A helical minibinder against thioredoxin

The starting design is a minibinder of 91 residues that lays its second and third helices across a surface of thioredoxin made largely of loops. All the structures and binding outcomes described here come from computation, and none has been measured.

Target sequence: MSKQIINATKENFETILNETEGLVLVDFWAEWCGPCKIIAPILEQAAEEGKVQVVKVDVDTEQEIAAKFGIRGIPTLMLFKKGIKVGTKIGALSKSNLDDFISENS

Starting binder sequence: PSELEREIEELDREMEELEREWEELVEEYRDLIEEDLNVEAKEYFMNFKLLAESVEGLSPEKKEFARRFLKGEVENMREILEEAKEEVRRQ

The two are predicted to dock like this:
Amino acid sequence: MSKQIINATKENFETILNETEGLVLVDFWAEWCGPCKIIAPILEQAAEEGKVQVVKVDVDTEQEIAAKFGIRGIPTLMLFKKGIKVGTKIGALSKSNLDDFISENS
Amino acid sequence: PSELEREIEELDREMEELEREWEELVEEYRDLIEEDLNVEAKEYFMNFKLLAESVEGLSPEKKEFARRFLKGEVENMREILEEAKEEVRRQ
Repeated sequence: MSKQIINATKENFETILNETEGLVLVDFWAEWCGPCKIIAPILEQAAEEGKVQVVKVDVDTEQEIAAKFGIRGIPTLMLFKKGIKVGTKIGALSKSNLDDFISENS
Repeated sequence: PSELEREIEELDREMEELEREWEELVEEYRDLIEEDLNVEAKEYFMNFKLLAESVEGLSPEKKEFARRFLKGEVENMREILEEAKEEVRRQ
């Protein structure tokens, strides 16, 4: 079933990662980032499909989270399972590539 | 051009050079470079170009912040290229 996209902050990010059942797909993004805008509708589709909990981290406002995970490029997608990072993908991607990323790291 | 603009232009040139080096590596060692890796590298080059276009017109403060990501992406691609060269060397 559809899952609402969560905009994480430093106050709830770790709780979301550790307490969400199933897969969490984290998108590190910024408002000014063109390729981030390209993948936004793809992420909306993934959230609507309900295969992952999509979580967005705005690197402009959540610089501590971005630094903690060593984010050097955007968009960066990270997939978590039970609080453990199981995959990283950098750059804009197609919906097909996102689906492969999710399935290959499930 | 300002120092910031000059630095961004330099990163763009560095990425173009990395792209040329990648294409030369693939042309010479195609059978040793996995196709998935080649596809990923091409997507990365495209992402950089789109990201660099995004920083045009930003305020100086935002542009300075964005430059750090452009630099990070150049560093990421340099690491990917060096890793691919190492893999080729092992064959």

From helix 2, the binder's L50, L51, S54 and V55 cover the target's stretch from W32 to P35, while its N47 hydrogen-bonds to the backbone of target I74 and A92. From helix 3, F69 lies against target W32, V59 and the loop from I71 to I74. Salt bridges join binder K62 to target D60, and binder E75 and E79 to target R72. Each step mutates the best design so far and is compared with it.

The first step combines L51P, G72A and E79N, and the result is expected to be a much weaker binder. L51 had packed against target W32, C33, P35 and I74, and E79 had paired with target R72, but the variant cannot be placed with confidence. Proline tends to break a helix and is a plausible cause, though the other mutations may contribute.

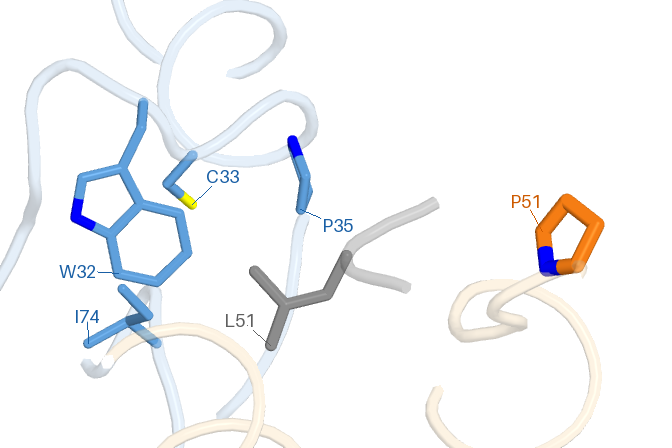
L51P, laid onto the earlier pose, with the old side chain in gray, the new one in orange and target W32, C33, P35 and I74 in blue. These views use one predicted model apiece and draw its polar contacts as dashes; the text goes by what most predictions agree on, which may be fewer bonds.

With L51Y, K62Y and E79Y, the design is also expected to bind much more weakly. No reliable arrangement of the complex emerges. The tyrosines remove charges that paired with target D60 and R72, and the ring at position 51 may be too large for the leucine's place.

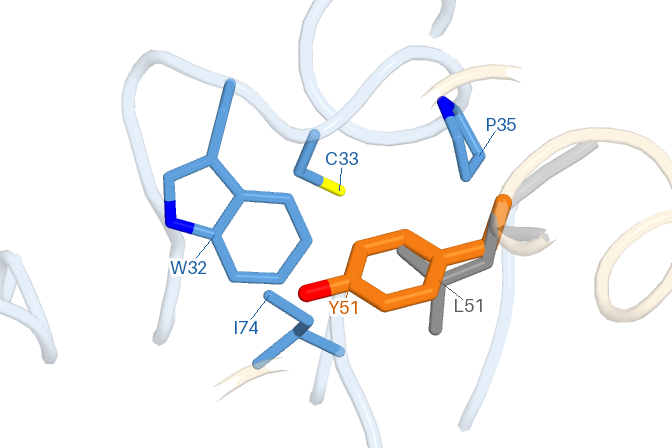
L51Y, superimposed on the earlier pose, beside target W32, C33, P35 and I74.

Y44R, alone in helix 2, is expected to give a stronger binder. The tyrosine rested against target I90, in a strand; the arginine keeps that contact and adds a hydrogen bond to the same residue's backbone. Its long, flexible side chain probably suits both roles. Elsewhere, binder E43 loses its hydrogen bond to target N97, and binder N47 its contacts with target P35 and A92. Y44R is carried forward.

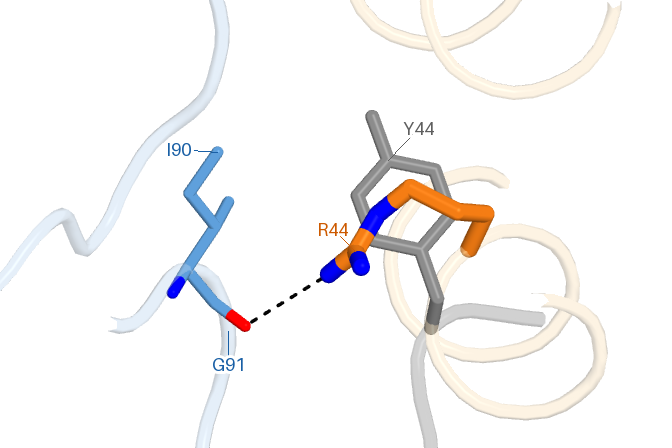
Y44R beside target I90 and G91.

Next come N47D, L50I and E79Q, which together are predicted to make a much weaker binder. Position 47 trades its hydrogen bond to the backbone of target I74 for one to target A92, the isoleucine touches target G34 as well as P35, and the glutamine gives up the salt bridge to target R72. The lost polar contacts may outweigh the added packing, but their effects cannot be separated.

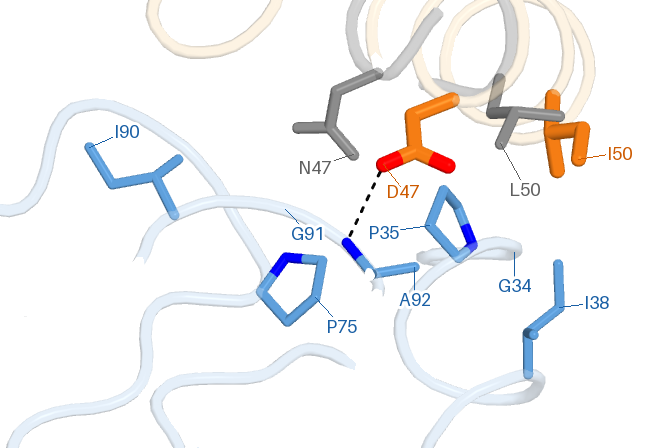
N47D and L50I among target residues including G34, P35, G91 and A92.

A much weaker binder is likewise expected from N47Y, A66E and E73D. The variant finds no convincing position on the target. A bulky ring replaces the amide that bonded to target I74, and a charge replaces the small alanine against target W32, either of which could spoil the fit. Binder E73 had made only light contact.

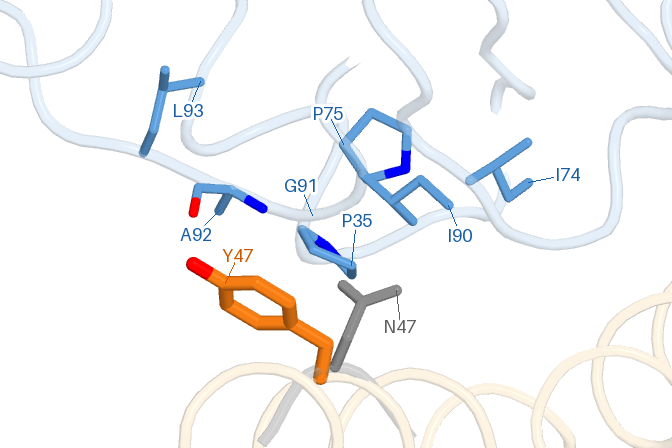
N47Y, laid onto the earlier pose, near target P35, I74, G91 and A92.

The single mutation N76I, in helix 3, is expected to weaken binding greatly. In the best design so far, the asparagine only grazes target R72 and I90. The isoleucine packs against that arginine, as binder F69 now does too, so the contacts do not explain the loss.

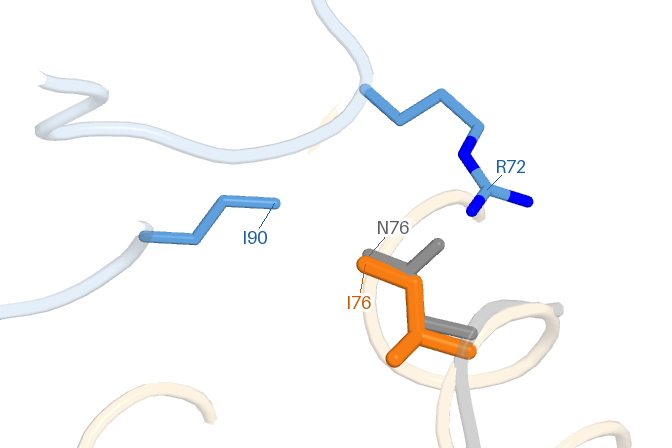
N76I beside target R72 and I90.

When R44S, F65V and A66L are made together, the expectation is a far weaker binder. R44 had held target I90, F65 had covered target V59, D60 and Q63, and binder A66 had sat against target W32. With no trustworthy model of the new complex, one can only infer that serine and valine fall short of their partners, or that leucine crowds the tryptophan.

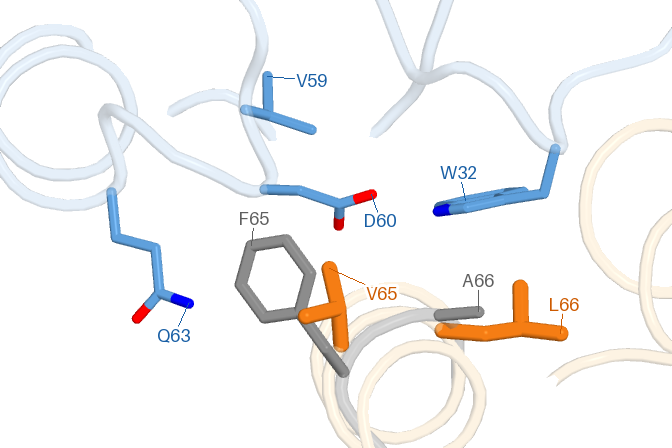
F65V and A66L with target W32, V59, D60 and Q63.

E9A leaves predicted binding about the same. The position lies in helix 1, where neither glutamate nor alanine makes lasting contact with the target. The best design so far is unchanged.

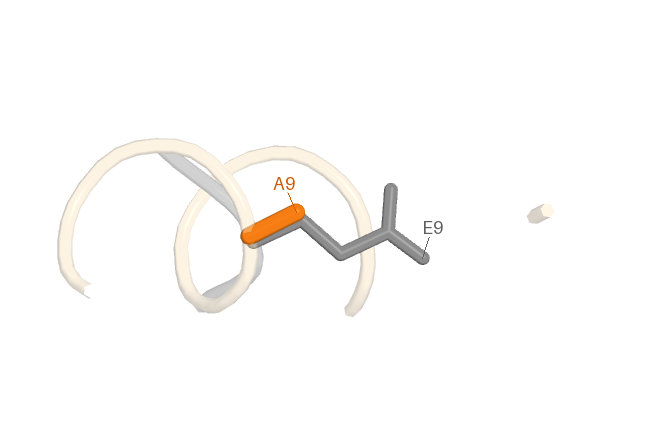
E9A, with no target residue close enough to be drawn.

The set L50V, L58I and F69L is expected to yield a much weaker binder, and its placement is uncertain. L50 had touched target P35, L58 in the binder's loop had touched target W32, and F69 had spanned target W32, V59, I71, G73 and I74. All the replacements are hydrophobic, which suggests that size and shape also matter at one or more of these positions.

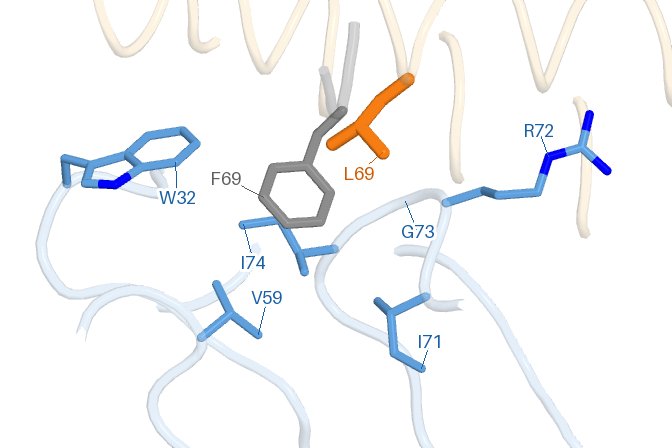
F69L, superimposed on the earlier pose, with target W32, V59 and I71 to I74.

Combining R44L, L50K and L58R also gives a design expected to bind far more weakly. It has no dependable bound structure. The leucine side chain cannot supply arginine's hydrogen bond to target I90, and the new positive charges may be poor substitutes for the leucines that met target P35 and W32.

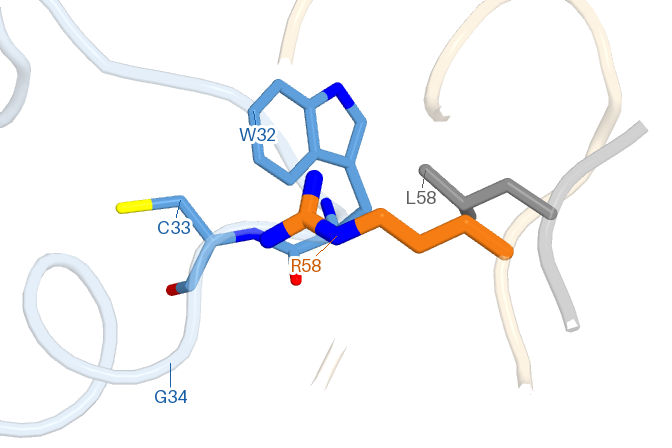
L58R, laid onto the earlier pose, beside target W32, C33 and G34.

E73R, in helix 3, is expected to make a much weaker binder. The glutamate had only brushed the target, whereas the arginine hydrogen-bonds to the backbone of target I74. Binder N47, however, loses its own bond to that residue and turns to target A92, and binder R44 stops packing against target I90. The new bond seems to come at the expense of a better arrangement along helix 2.

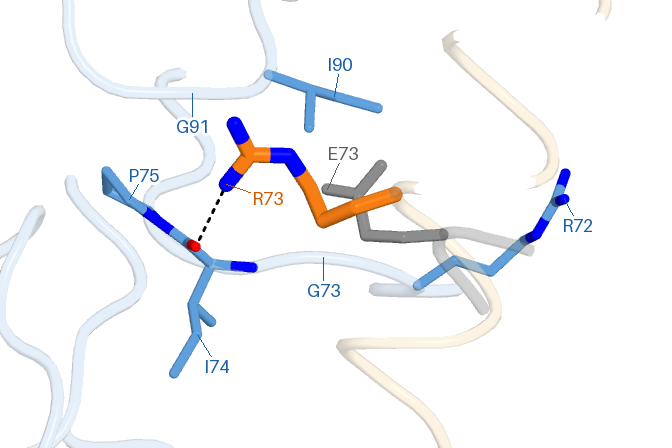
E73R with target R72 to P75, I90 and G91.

For S54Q, F69I and G72A, the prediction is again a much weaker binder, with no clear docking position. The small S54 had fitted against target W32 and C33 while bonding to the backbone of G34, and glutamine may be too long for that site. Losing the ring at binder position 69, or adding a methyl group near target R72, could also contribute.

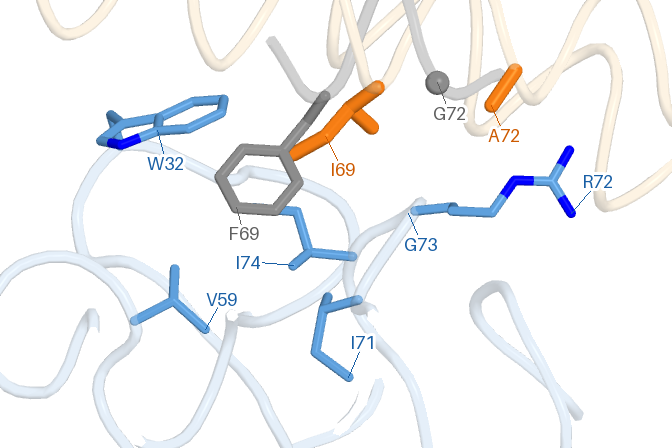
F69I and G72A with target W32, V59 and I71 to I74.

The variant carrying L51H, V55I and F65I is expected to be a far weaker binder. Its contacts cannot be assigned reliably. Histidine brings polarity to where leucine met target C33 and P35, position 55 grows beside target W32, and position 65 exchanges a ring for a branched side chain. Any of these might disturb the packing.

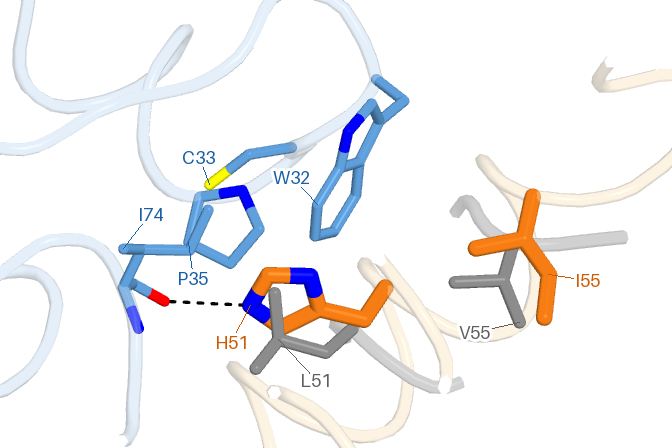
L51H and V55I beside target W32, C33, P35 and I74.

Another step brings together E9A, E40R and F69Y, and this design is expected to be a stronger binder. The tyrosine keeps the phenylalanine's contacts and also reaches target R72, while binder F65 loses touch with target V59. A ring with a polar tip plausibly suits a hydrophobic patch bordered by loop backbone and an arginine. Positions 9 and 40 make no stable contact before or after, though their change in charge could matter, so the gain belongs to the set. All three mutations are kept.

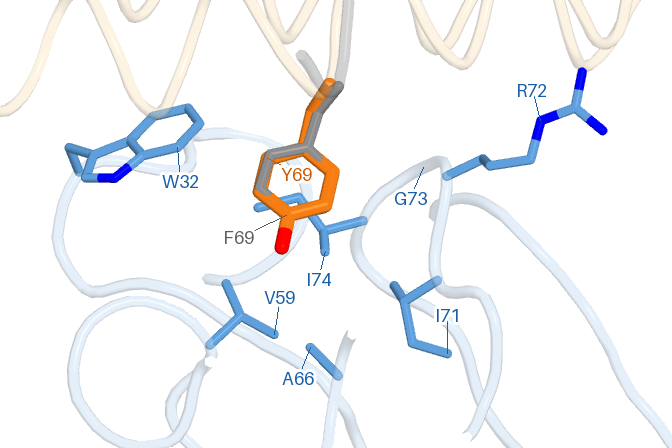
F69Y with target W32, V59, A66 and I71 to I74.

On its own, N47S is expected to produce a much weaker binder. The asparagine bonded to the backbone of target I74 and packed against target G91, whereas serine merely skims target P35 and I74. Binder E73 also loses contact with target G73, although binder S54 gains a bond to the backbone of target W32. Serine is probably too short to do the amide's job.

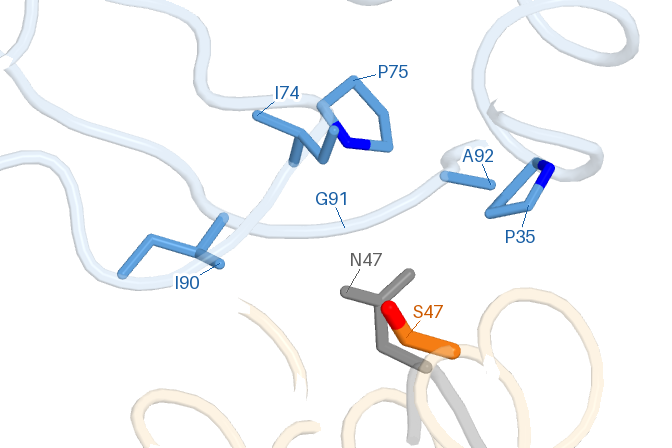
N47S near target P35, I74, G91 and A92.

From R30E, M46E and F65M, a stronger binder is expected. Methionine lies against target D60 and Q63 as phenylalanine did, and target W32 gains contact with binder K62 while losing it with binder L51. Positions 30 and 46, in helices 1 and 2, have no persistent target contact in either form. The flexible methionine or the added negative charge may help, but the contacts offer no clear reason. These mutations join the best design so far.

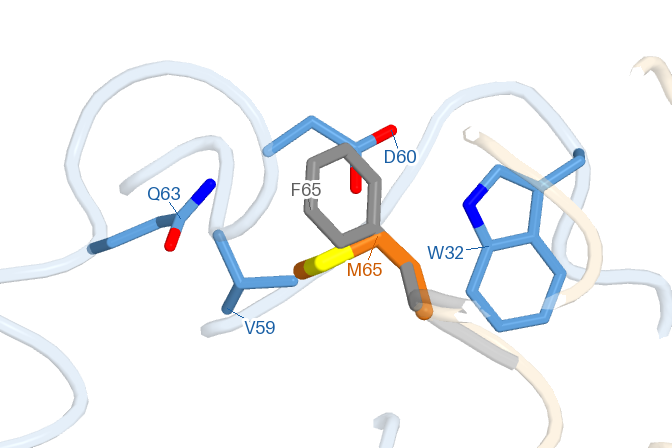
F65M with target W32, V59, D60 and Q63.

Making L51E, M65F and Y69M is expected to leave a much weaker binder, whose position on the target is unresolved. Phenylalanine at 65 was compatible with the earlier complexes, so suspicion falls more on the charge introduced beside target C33 and P35, and on the loss of the ring against target W32 and V59.

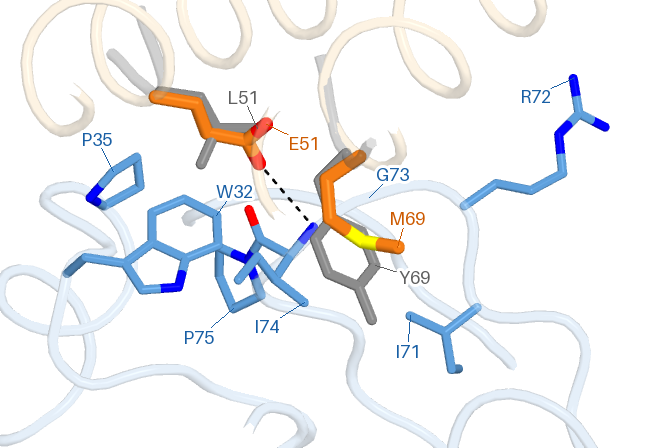
Y69M and L51E with target W32, P35 and I71 to P75.

With L50N, L51F and E75F, the design is expected to be a far weaker binder, and no well-defined complex results. The mutations put a polar group where leucine covered target P35, enlarge the side chain beside target C33, and remove a charge that paired with target R72. Each is a possible cause.

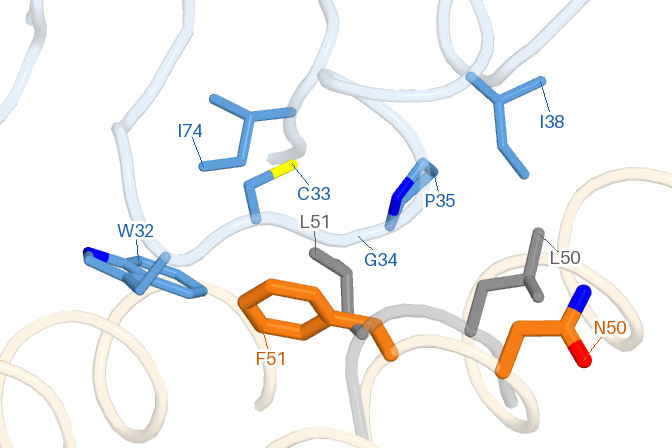
L51F and L50N, laid onto the earlier pose, with target W32 to P35, I38 and I74.

The best design overall carries E9A, R30E, E40R, Y44R, M46E, F65M and F69Y. It is expected to be a much stronger binder than the starting design, and its interface is predicted with confidence.

Final binder sequence: PSELEREIAELDREMEELEREWEELVEEYEDLIEEDLNVRAKERFENFKLLAESVEGLSPEKKEMARRYLKGEVENMREILEEAKEEVRRQ

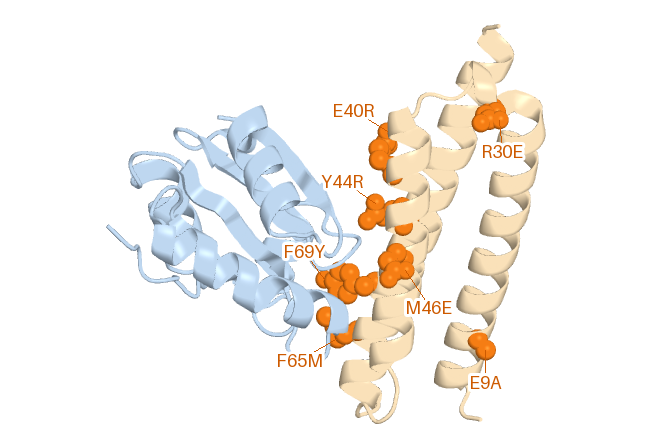
The whole final complex, with the target in pale blue, the binder in pale orange and the side chains that differ from the start as orange spheres.

The predictions favor a binder that fits closely around target W32 to P35 and the nearby loop from I71 to I74. On the binder, this means leucines at 50, 51 and 58, small side chains at 54 and 66, and an aromatic ring at 69, tyrosine in the best design. Methionine serves at 65, against target D60 and Q63. These preferences come from combined mutations, so they are firmer for the patch than for any one position.

Among polar contacts, the predictions favor asparagine at binder position 47 and arginine at 44, bonded to the backbone of target I74 and I90 respectively, and single mutations support both choices. Complementary charges complete the modelled interface, with binder K62 opposite target D60, binder E75 and E79 opposite target R72, and binder E43 opposite target K89.

The predictions disfavor serine at binder position 47, arginine at 73 and isoleucine at 76, even though the latter two make new contacts. They also disfavor the combinations that replace L51, remove the ring at 69, put charges in place of the hydrophobic contacts, or strip away an acidic partner of target R72.